The target was the lactose/cellobiose-specific IIB subunit of a phosphotransferase system (PTS) from Olsenella profusa. Its site comprised two helices and neighboring loop and strand residues, with hydrophobic side chains bordered by charged ones.

Target sequence: MRKVYLFCSAGMSTSMLAQRMQAVADEHEIPVRVDAFSVKQVDDICASDHPDVMLIGPQARFMYDSIHERHPDIPCAVIDQDDYGSLNGDRVLRQAIYLLKHEKQEGRA

Starting antibody Fv: VH: QVQLVQSGAEVKKPGSSVKVSCKAFGGTDDVDIISWVRQAPGQGLEWMGRIFTDDGITNYAQKFQGRVTLIADKSTNTAYMELSSLRSEDTAVYYCAGQDLLDFDSGFGIWGQGTMVTVSS VL: DIQMTQSPSSLSASVGDRVTITCRASQGINKYLAWYQQKPEKAPKSLIYAASNLQSGVPSRFSGSGSGTDFTLTISSLQPEDFATYYCQQALRYPYTFGGGTKVEIK

The predicted pose of the binder on its target:
Amino acid sequence: MRKVYLFCSAGMSTSMLAQRMQAVADEHEIPVRVDAFSVKQVDDICASDHPDVMLIGPQARFMYDSIHERHPDIPCAVIDQDDYGSLNGDRVLRQAIYLLKHEKQEGRA
Amino acid sequence: QVQLVQSGAEVKKPGSSVKVSCKAFGGTDDVDIISWVRQAPGQGLEWMGRIFTDDGITNYAQKFQGRVTLIADKSTNTAYMELSSLRSEDTAVYYCAGQDLLDFDSGFGIWGQGTMVTVSS
Amino acid sequence: DIQMTQSPSSLSASVGDRVTITCRASQGINKYLAWYQQKPEKAPKSLIYAASNLQSGVPSRFSGSGSGTDFTLTISSLQPEDFATYYCQQALRYPYTFGGGTKVEIK
């Protein structure tokens, strides 16, 4: 079961987006778990429950560089502003899948 | 171009097992899911199960649950389908078919050439 | 399990004919339906995904339509290389069941 974790400064929209992503995955029976957290929790979450992909909400994009520097082994990207605003679970799930595949392709070389 | 190449035809006795291989060549990073589909002579296509090549998660059609085992070996880019307790009704061509996980809703874009398995007493 | 009912089971047609094949799902599958072409002793070939999108390299005479439970594959002007068996498949969730097939034969 791959872990796709979302981190944002405003939890309600991120939790709704995570729920929509999970609904897409469940409908298509893709074995991923999508959870949402405060961007303040990144280090604690990574220490206790190593995610396979981290997605940063666009309102917390300024934290991307420091998060990636502290956790370079975990694929990380900022969620597209339009996809976040429309709660587009399908597109954000595909973004997460792309990152999972990118690590398998490039991160292991 | 990704290719799936399967092992050769097999003749088996009832009650035995068969193991068919499916090796991926070329852009193998675009084949994240291998499904197995069989076709009895003169019949249609029947989905048997799938395996996620990354972590080995499997899902089986209920008809084959308990008789089919799917395995993926990432080091050789090879997937295997083992079918046990063979019966004459298992005589079929067995195909492997690949999917990109990004296209999880798009069906099977890449197919192996098929492996004939004949079960005869 | 989602059952896929395909009709007709066979048809005879001439080069240049318009051919229509239908597929019905036992429950809604949105647009997540694929079409395959299979020639004798060959593996299936993907033609259409998500009901209406042509796979790369597939001639424009092939088209698909439908959503929900009712789907159609159309060949606008049949060519000699189109004589084959065609299968639909629901691509929403496992078991990824196929229709029974439609054999298109030369008249």

One side of the site held V24, E27, H28, E29, I30 and P31, and the other R94, I97, Y98, L100 and K101. Antibody residues are marked heavy or light and numbered sequentially along each chain; unmarked residues are the target's. All structures and binding effects were a prediction model's presumably reasonable estimates, not measurements. Each step edited the best design so far, called the reference.

## Step 1: heavy 102

Heavy L102E ranked far lower than the starting design. This CDR-H3 leucine had rested against I97, Y98 and K101, its backbone hydrogen-bonded to R94. The variant could not be placed reliably, suggesting that a carboxylate suited this largely nonpolar surface poorly.

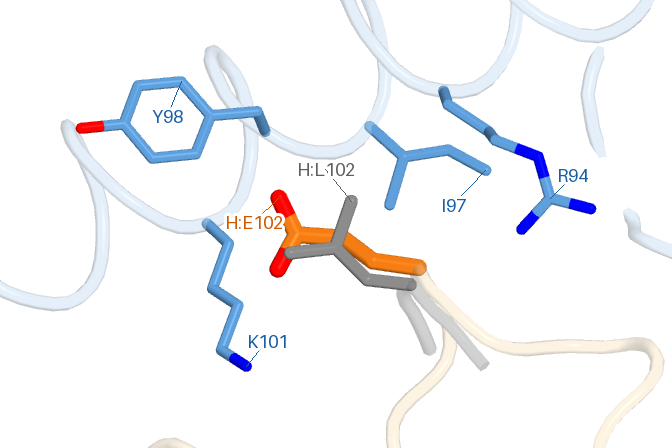
Heavy L102E beside R94, I97, Y98 and K101, with the old side chain gray, the new one orange and target residues blue. In every panel, a dashed line is a polar contact in that particular model; the discussion ignores those that don't recur across predictions.

## Step 2: heavy 57 and 105, light 94

Heavy I57D, heavy D105S and light Y94Q were predicted to weaken binding greatly. The original residues had, respectively, touched P31, formed a salt bridge with R94 and leaned on E29. No dependable pose emerged, and the edits' effects could not be separated.

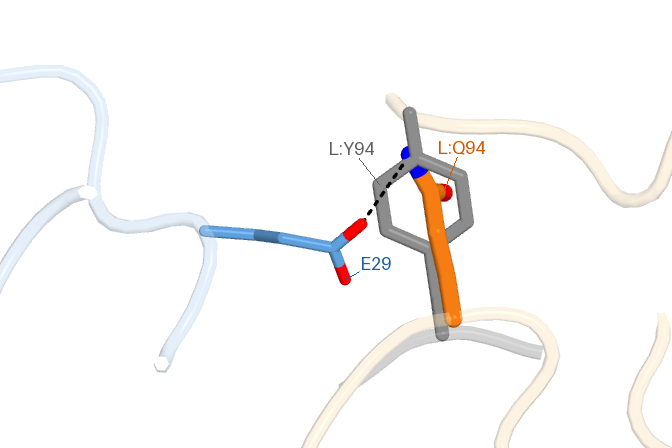
Light Y94Q near E29.

## Step 3: heavy 104, light 94

With heavy F104I and light Y94L, the antibody was far less likely to bind, by the model. The CDR-H3 phenylalanine had spanned V24, H28, I30, L93, R94 and I97. Isoleucine may have been too small to replace it, although the pose was uncertain and the tyrosine beside E29 was also gone.

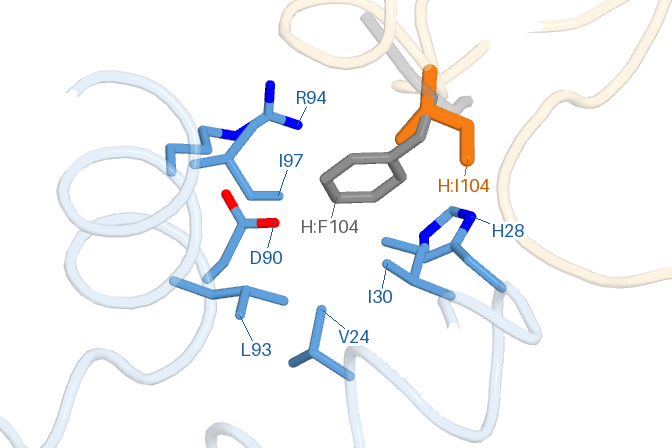
Heavy F104I among V24, H28, I30, R94 and I97.

## Step 4: heavy 57, light 92

Heavy I57V with light L92A ranked far lower. Both shortened nonpolar side chains, which had met P31 and E27 respectively. Reduced packing was a possible cause, but no trustworthy pose was available to explain so large a drop.

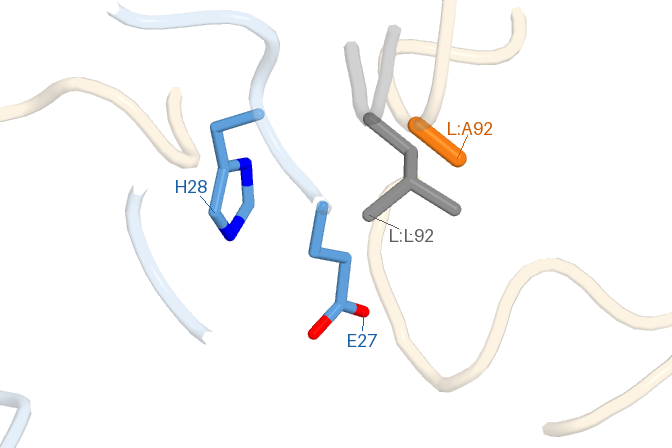
Light L92A beside E27 and H28.

## Step 5: light 92

Light L92G was predicted to strengthen binding and became the reference. Unlike leucine, which had pressed against E27, this CDR-L3 glycine only grazed E27 and H28. However, light Y94 gained a backbone-to-backbone hydrogen bond with E27, and heavy R50 bonded to the H28 backbone. Glycine's flexibility may have let the loop settle more favorably.

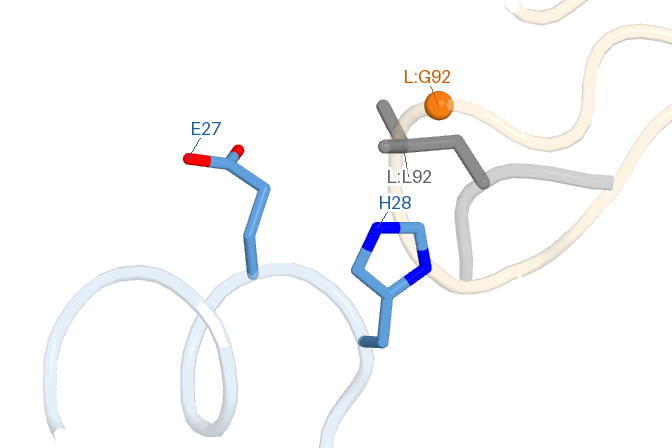
Light L92G beside E27 and H28.

## Step 6: heavy 52, 54 and 102

Heavy F52M, D54L and L102E together were expected to hurt badly. They removed a ring against P31, a salt bridge to R2 and the leucine against I97 and Y98. As in step 1, which shared the glutamate, the antibody's placement became uncertain.

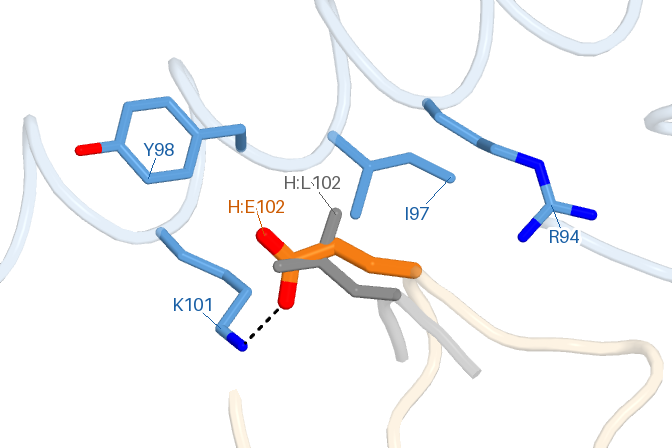
Heavy L102E near R94, I97, Y98 and K101.

## Step 7: heavy 101, light 93

The variant with heavy L101F and light R93S was predicted to bind more weakly. Phenylalanine kept leucine's contacts with I30 and I97, while serine replaced a salt bridge to E27 with a hydrogen bond. Light Y96 also lost its hydrogen bond to H28, so polar losses may have been responsible.

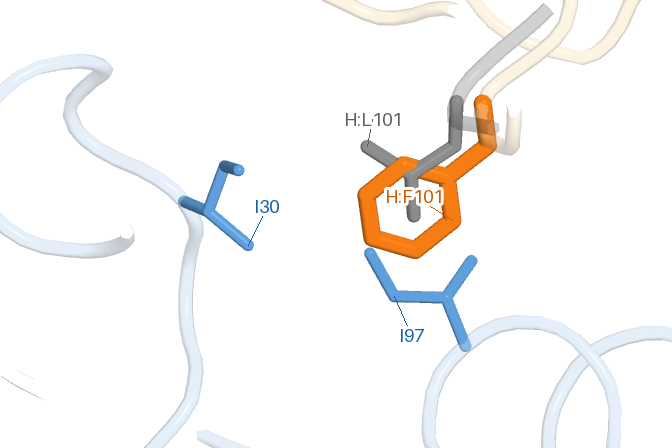
Heavy L101F beside I30 and I97.

## Step 8: heavy 54, light 92

Heavy D54I and the reversion light G92L ranked lower. Isoleucine traded the R2 salt bridge for a backbone hydrogen bond. Leucine again lay against E27, and both hydrogen bonds gained in step 5 disappeared, consistent with glycine having enabled them.

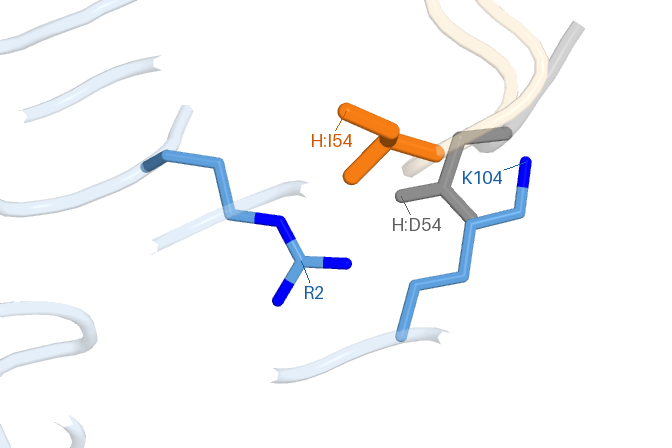
Heavy D54I near R2 and K104.

## Step 9: heavy 30, light 96

Heavy D30E plus light Y96H was predicted to weaken binding. The aspartate had paired with K101, and the tyrosine had hydrogen-bonded to H28. Neither replacement held a steady contact, suggesting that side-chain length mattered even when charge or aromatic character was kept.

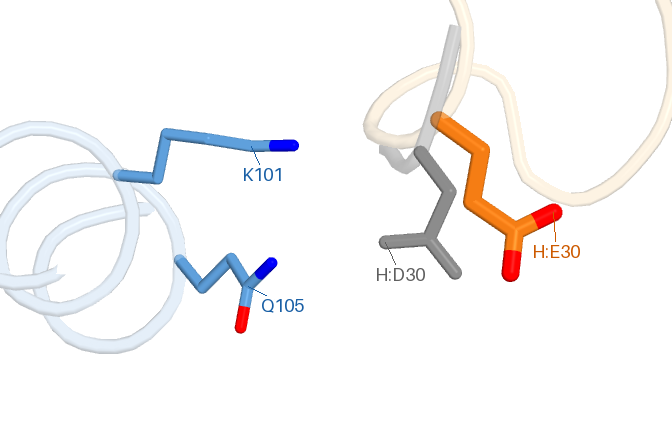
Heavy D30E near K101 and Q105.

## Step 10: heavy 55 and 105

Heavy D55W and D105N ranked higher and were carried forward. In CDR-H2, tryptophan covered R2, P31 and L100, where aspartate had only brushed P31. In CDR-H3, asparagine exchanged the R94 salt bridge for a hydrogen bond and removed a negative charge near D90. Added packing, reduced repulsion or both presumably outweighed the lost salt bridges, including that from heavy D54 to R2.

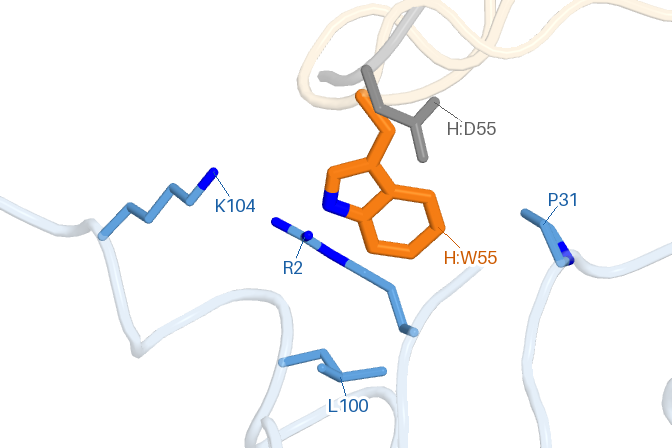
Heavy D55W among R2, P31, L100 and K104.

## Step 11: light 91, 93 and 96

Light A91P, R93K and Y96F made binding less likely, by the model. Proline lost alanine's faint contact with H28, and lysine bonded to the D26 backbone instead of pairing with E27. Phenylalanine, lacking a hydroxyl, lost the hydrogen bond to H28, as did heavy R50 and light G92. That looser hold on H28 plausibly contributed.

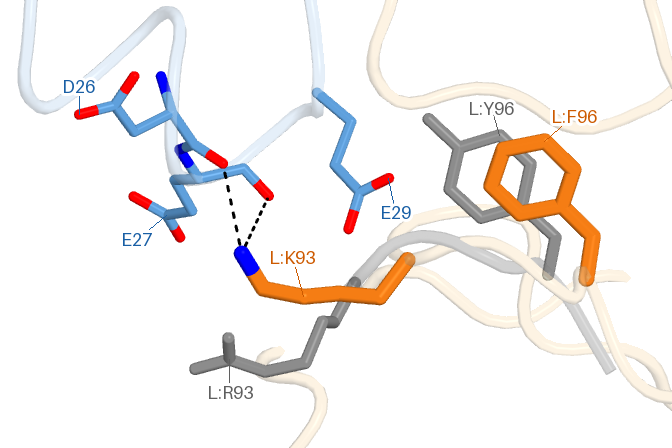
Light R93K and Y96F with D26, E27 and E29, the old binder overlaid on the new pose.

## Step 12: heavy 52 and 100

Heavy F52R with D100N ranked far lower. One edit put a charge where a ring had met P31, and the other neutralized a partner of K101. Either could have caused the failure to find a reliable pose.

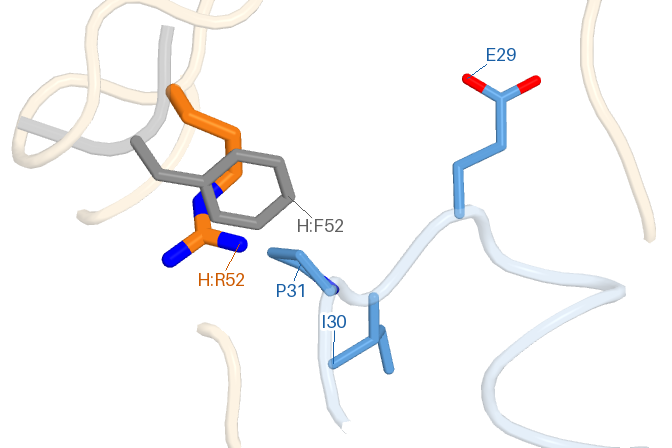
Heavy F52R near E29, I30 and P31.

## Step 13: heavy 55, 102 and 104

Heavy W55D, L102E and F104Y were predicted to weaken binding sharply. Glutamate formed a salt bridge with K101, and tyrosine kept the ring's packing while hydrogen-bonding to D90. These gains apparently could not offset losing tryptophan's contacts, leucine's contact with Y98 and the backbone bond to R94.

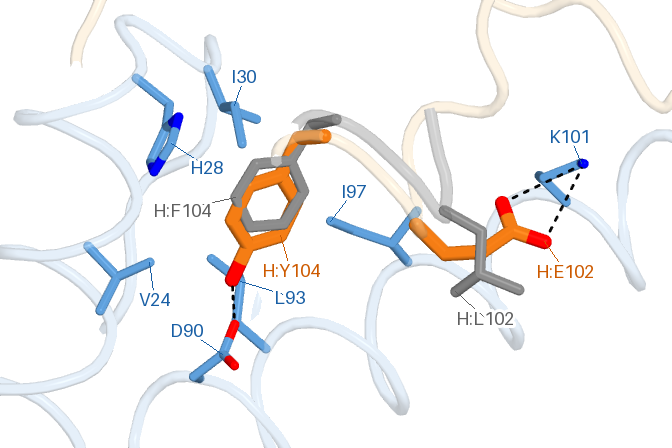
Heavy F104Y and L102E among H28, I30, D90, I97 and K101.

## Step 14: heavy 55, 104 and 106

Combining heavy W55D, F104Y and S106Q was expected to hurt greatly. Aspartate only skimmed M1 and R2, tyrosine again reached D90, and glutamine, like serine, made no lasting contact. With heavy L102 intact, the missing tryptophan or added hydroxyl seemed the likeliest cause, though neither was isolated.

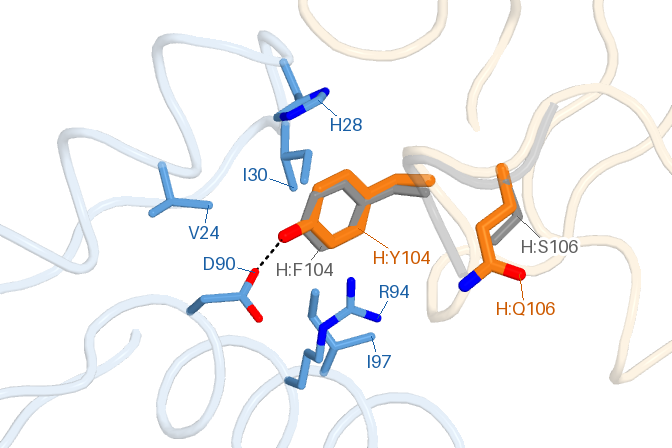
Heavy F104Y and S106Q with H28, I30, D90, R94 and I97.

## Step 15: heavy 54 and 101, light 93

The design carrying heavy D54Q, heavy L101F and light R93S was predicted to bind more tightly and became the reference. Glutamine hydrogen-bonded to the L100 backbone, whereas aspartate had scarcely reached K104. Phenylalanine added K101 to its neighbors I30 and I97, and serine touched E27 without a salt bridge. The latter two edits had ranked lower in step 7, so the difference probably lay in the glutamine, the step 10 edits or both.

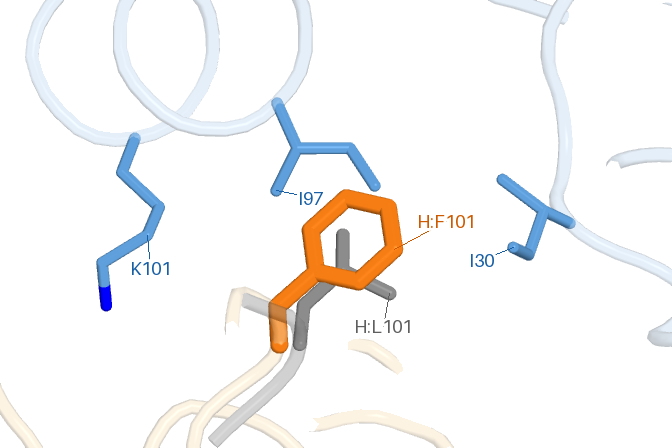
Heavy L101F beside I30, I97 and K101.

## Step 16: heavy 52 and 104, light 91

Heavy F52G, heavy F104N and light A91G ranked far lower. The alanine had hardly met H28, but the rings had covered P31 and the patch of H28, I30, R94 and I97. Losing that nonpolar bulk probably explained why no convincing pose remained.

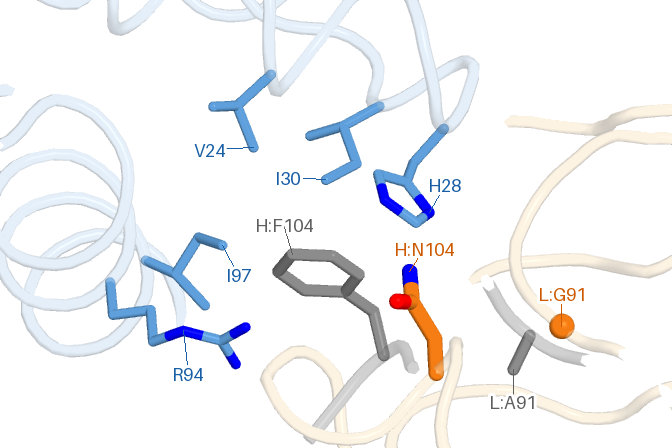
Heavy F104N and light A91G near H28, I30, R94 and I97, the variant overlaid on the earlier pose.

## Step 17: heavy 32

Heavy D32Y was predicted to bind far more weakly. In CDR-H1, tyrosine lay against K101 but could not replace aspartate's salt bridge. Heavy Q54 also lost its bond to L100, and heavy L102 its contact with Y98, suggesting that the charge pair had helped position neighboring loops.

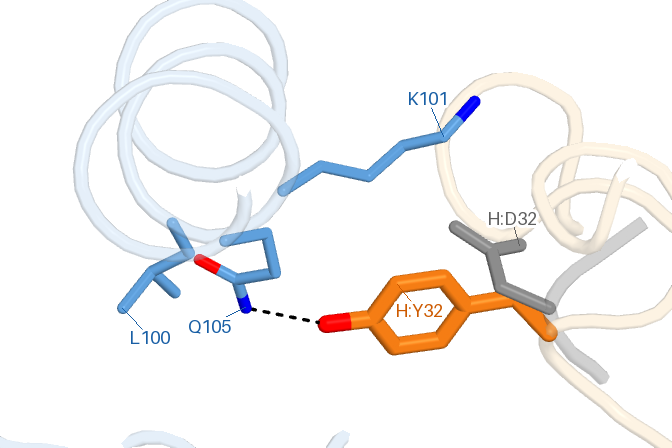
Heavy D32Y near L100, K101 and Q105.

## The resulting design

The step 15 design was the best overall and ranked far higher than the start. It carried heavy D54Q, D55W, L101F and D105N, with light L92G and R93S.

Final sequence: VH: QVQLVQSGAEVKKPGSSVKVSCKAFGGTDDVDIISWVRQAPGQGLEWMGRIFTQWGITNYAQKFQGRVTLIADKSTNTAYMELSSLRSEDTAVYYCAGQDFLDFNSGFGIWGQGTMVTVSS VL: DIQMTQSPSSLSASVGDRVTITCRASQGINKYLAWYQQKPEKAPKSLIYAASNLQSGVPSRFSGSGSGTDFTLTISSLQPEDFATYYCQQAGSYPYTFGGGTKVEIK

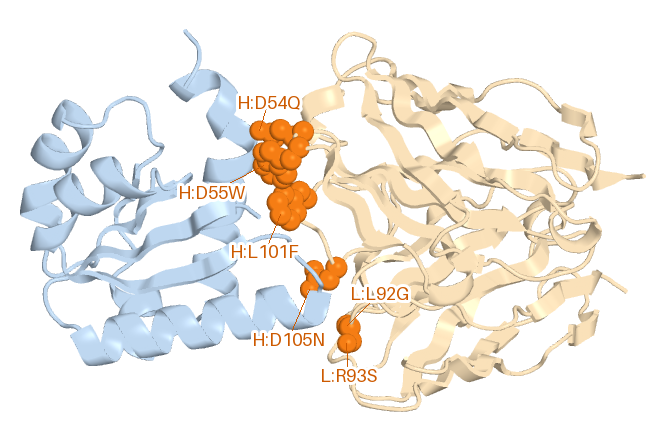
The final complex, with the target pale blue, the binder pale orange and side chains differing from the start as orange spheres.

## What the target wanted

The predictions favored a hydrophobic CDR-H3 over I30, I97 and Y98, with leucine or phenylalanine at heavy 101, leucine at heavy 102 and phenylalanine at heavy 104. Beside it, they favored acids facing K101, most clearly heavy D32. Combined edits gave less direct support for heavy D100 at K101, nonpolar heavy F52 and I57 at P31, tryptophan at heavy 55, and neutral amides at heavy 54 and 105. On the light chain, the preferred arrangement had glycine at 92 and tyrosines at 94 and 96, hydrogen-bonding to E27 and H28.

The clearest edits to avoid were glutamate at heavy 102 and tyrosine in place of the acid at heavy 32. Every variant replacing heavy F52, W55 or F104 also ranked far lower, though always alongside other edits.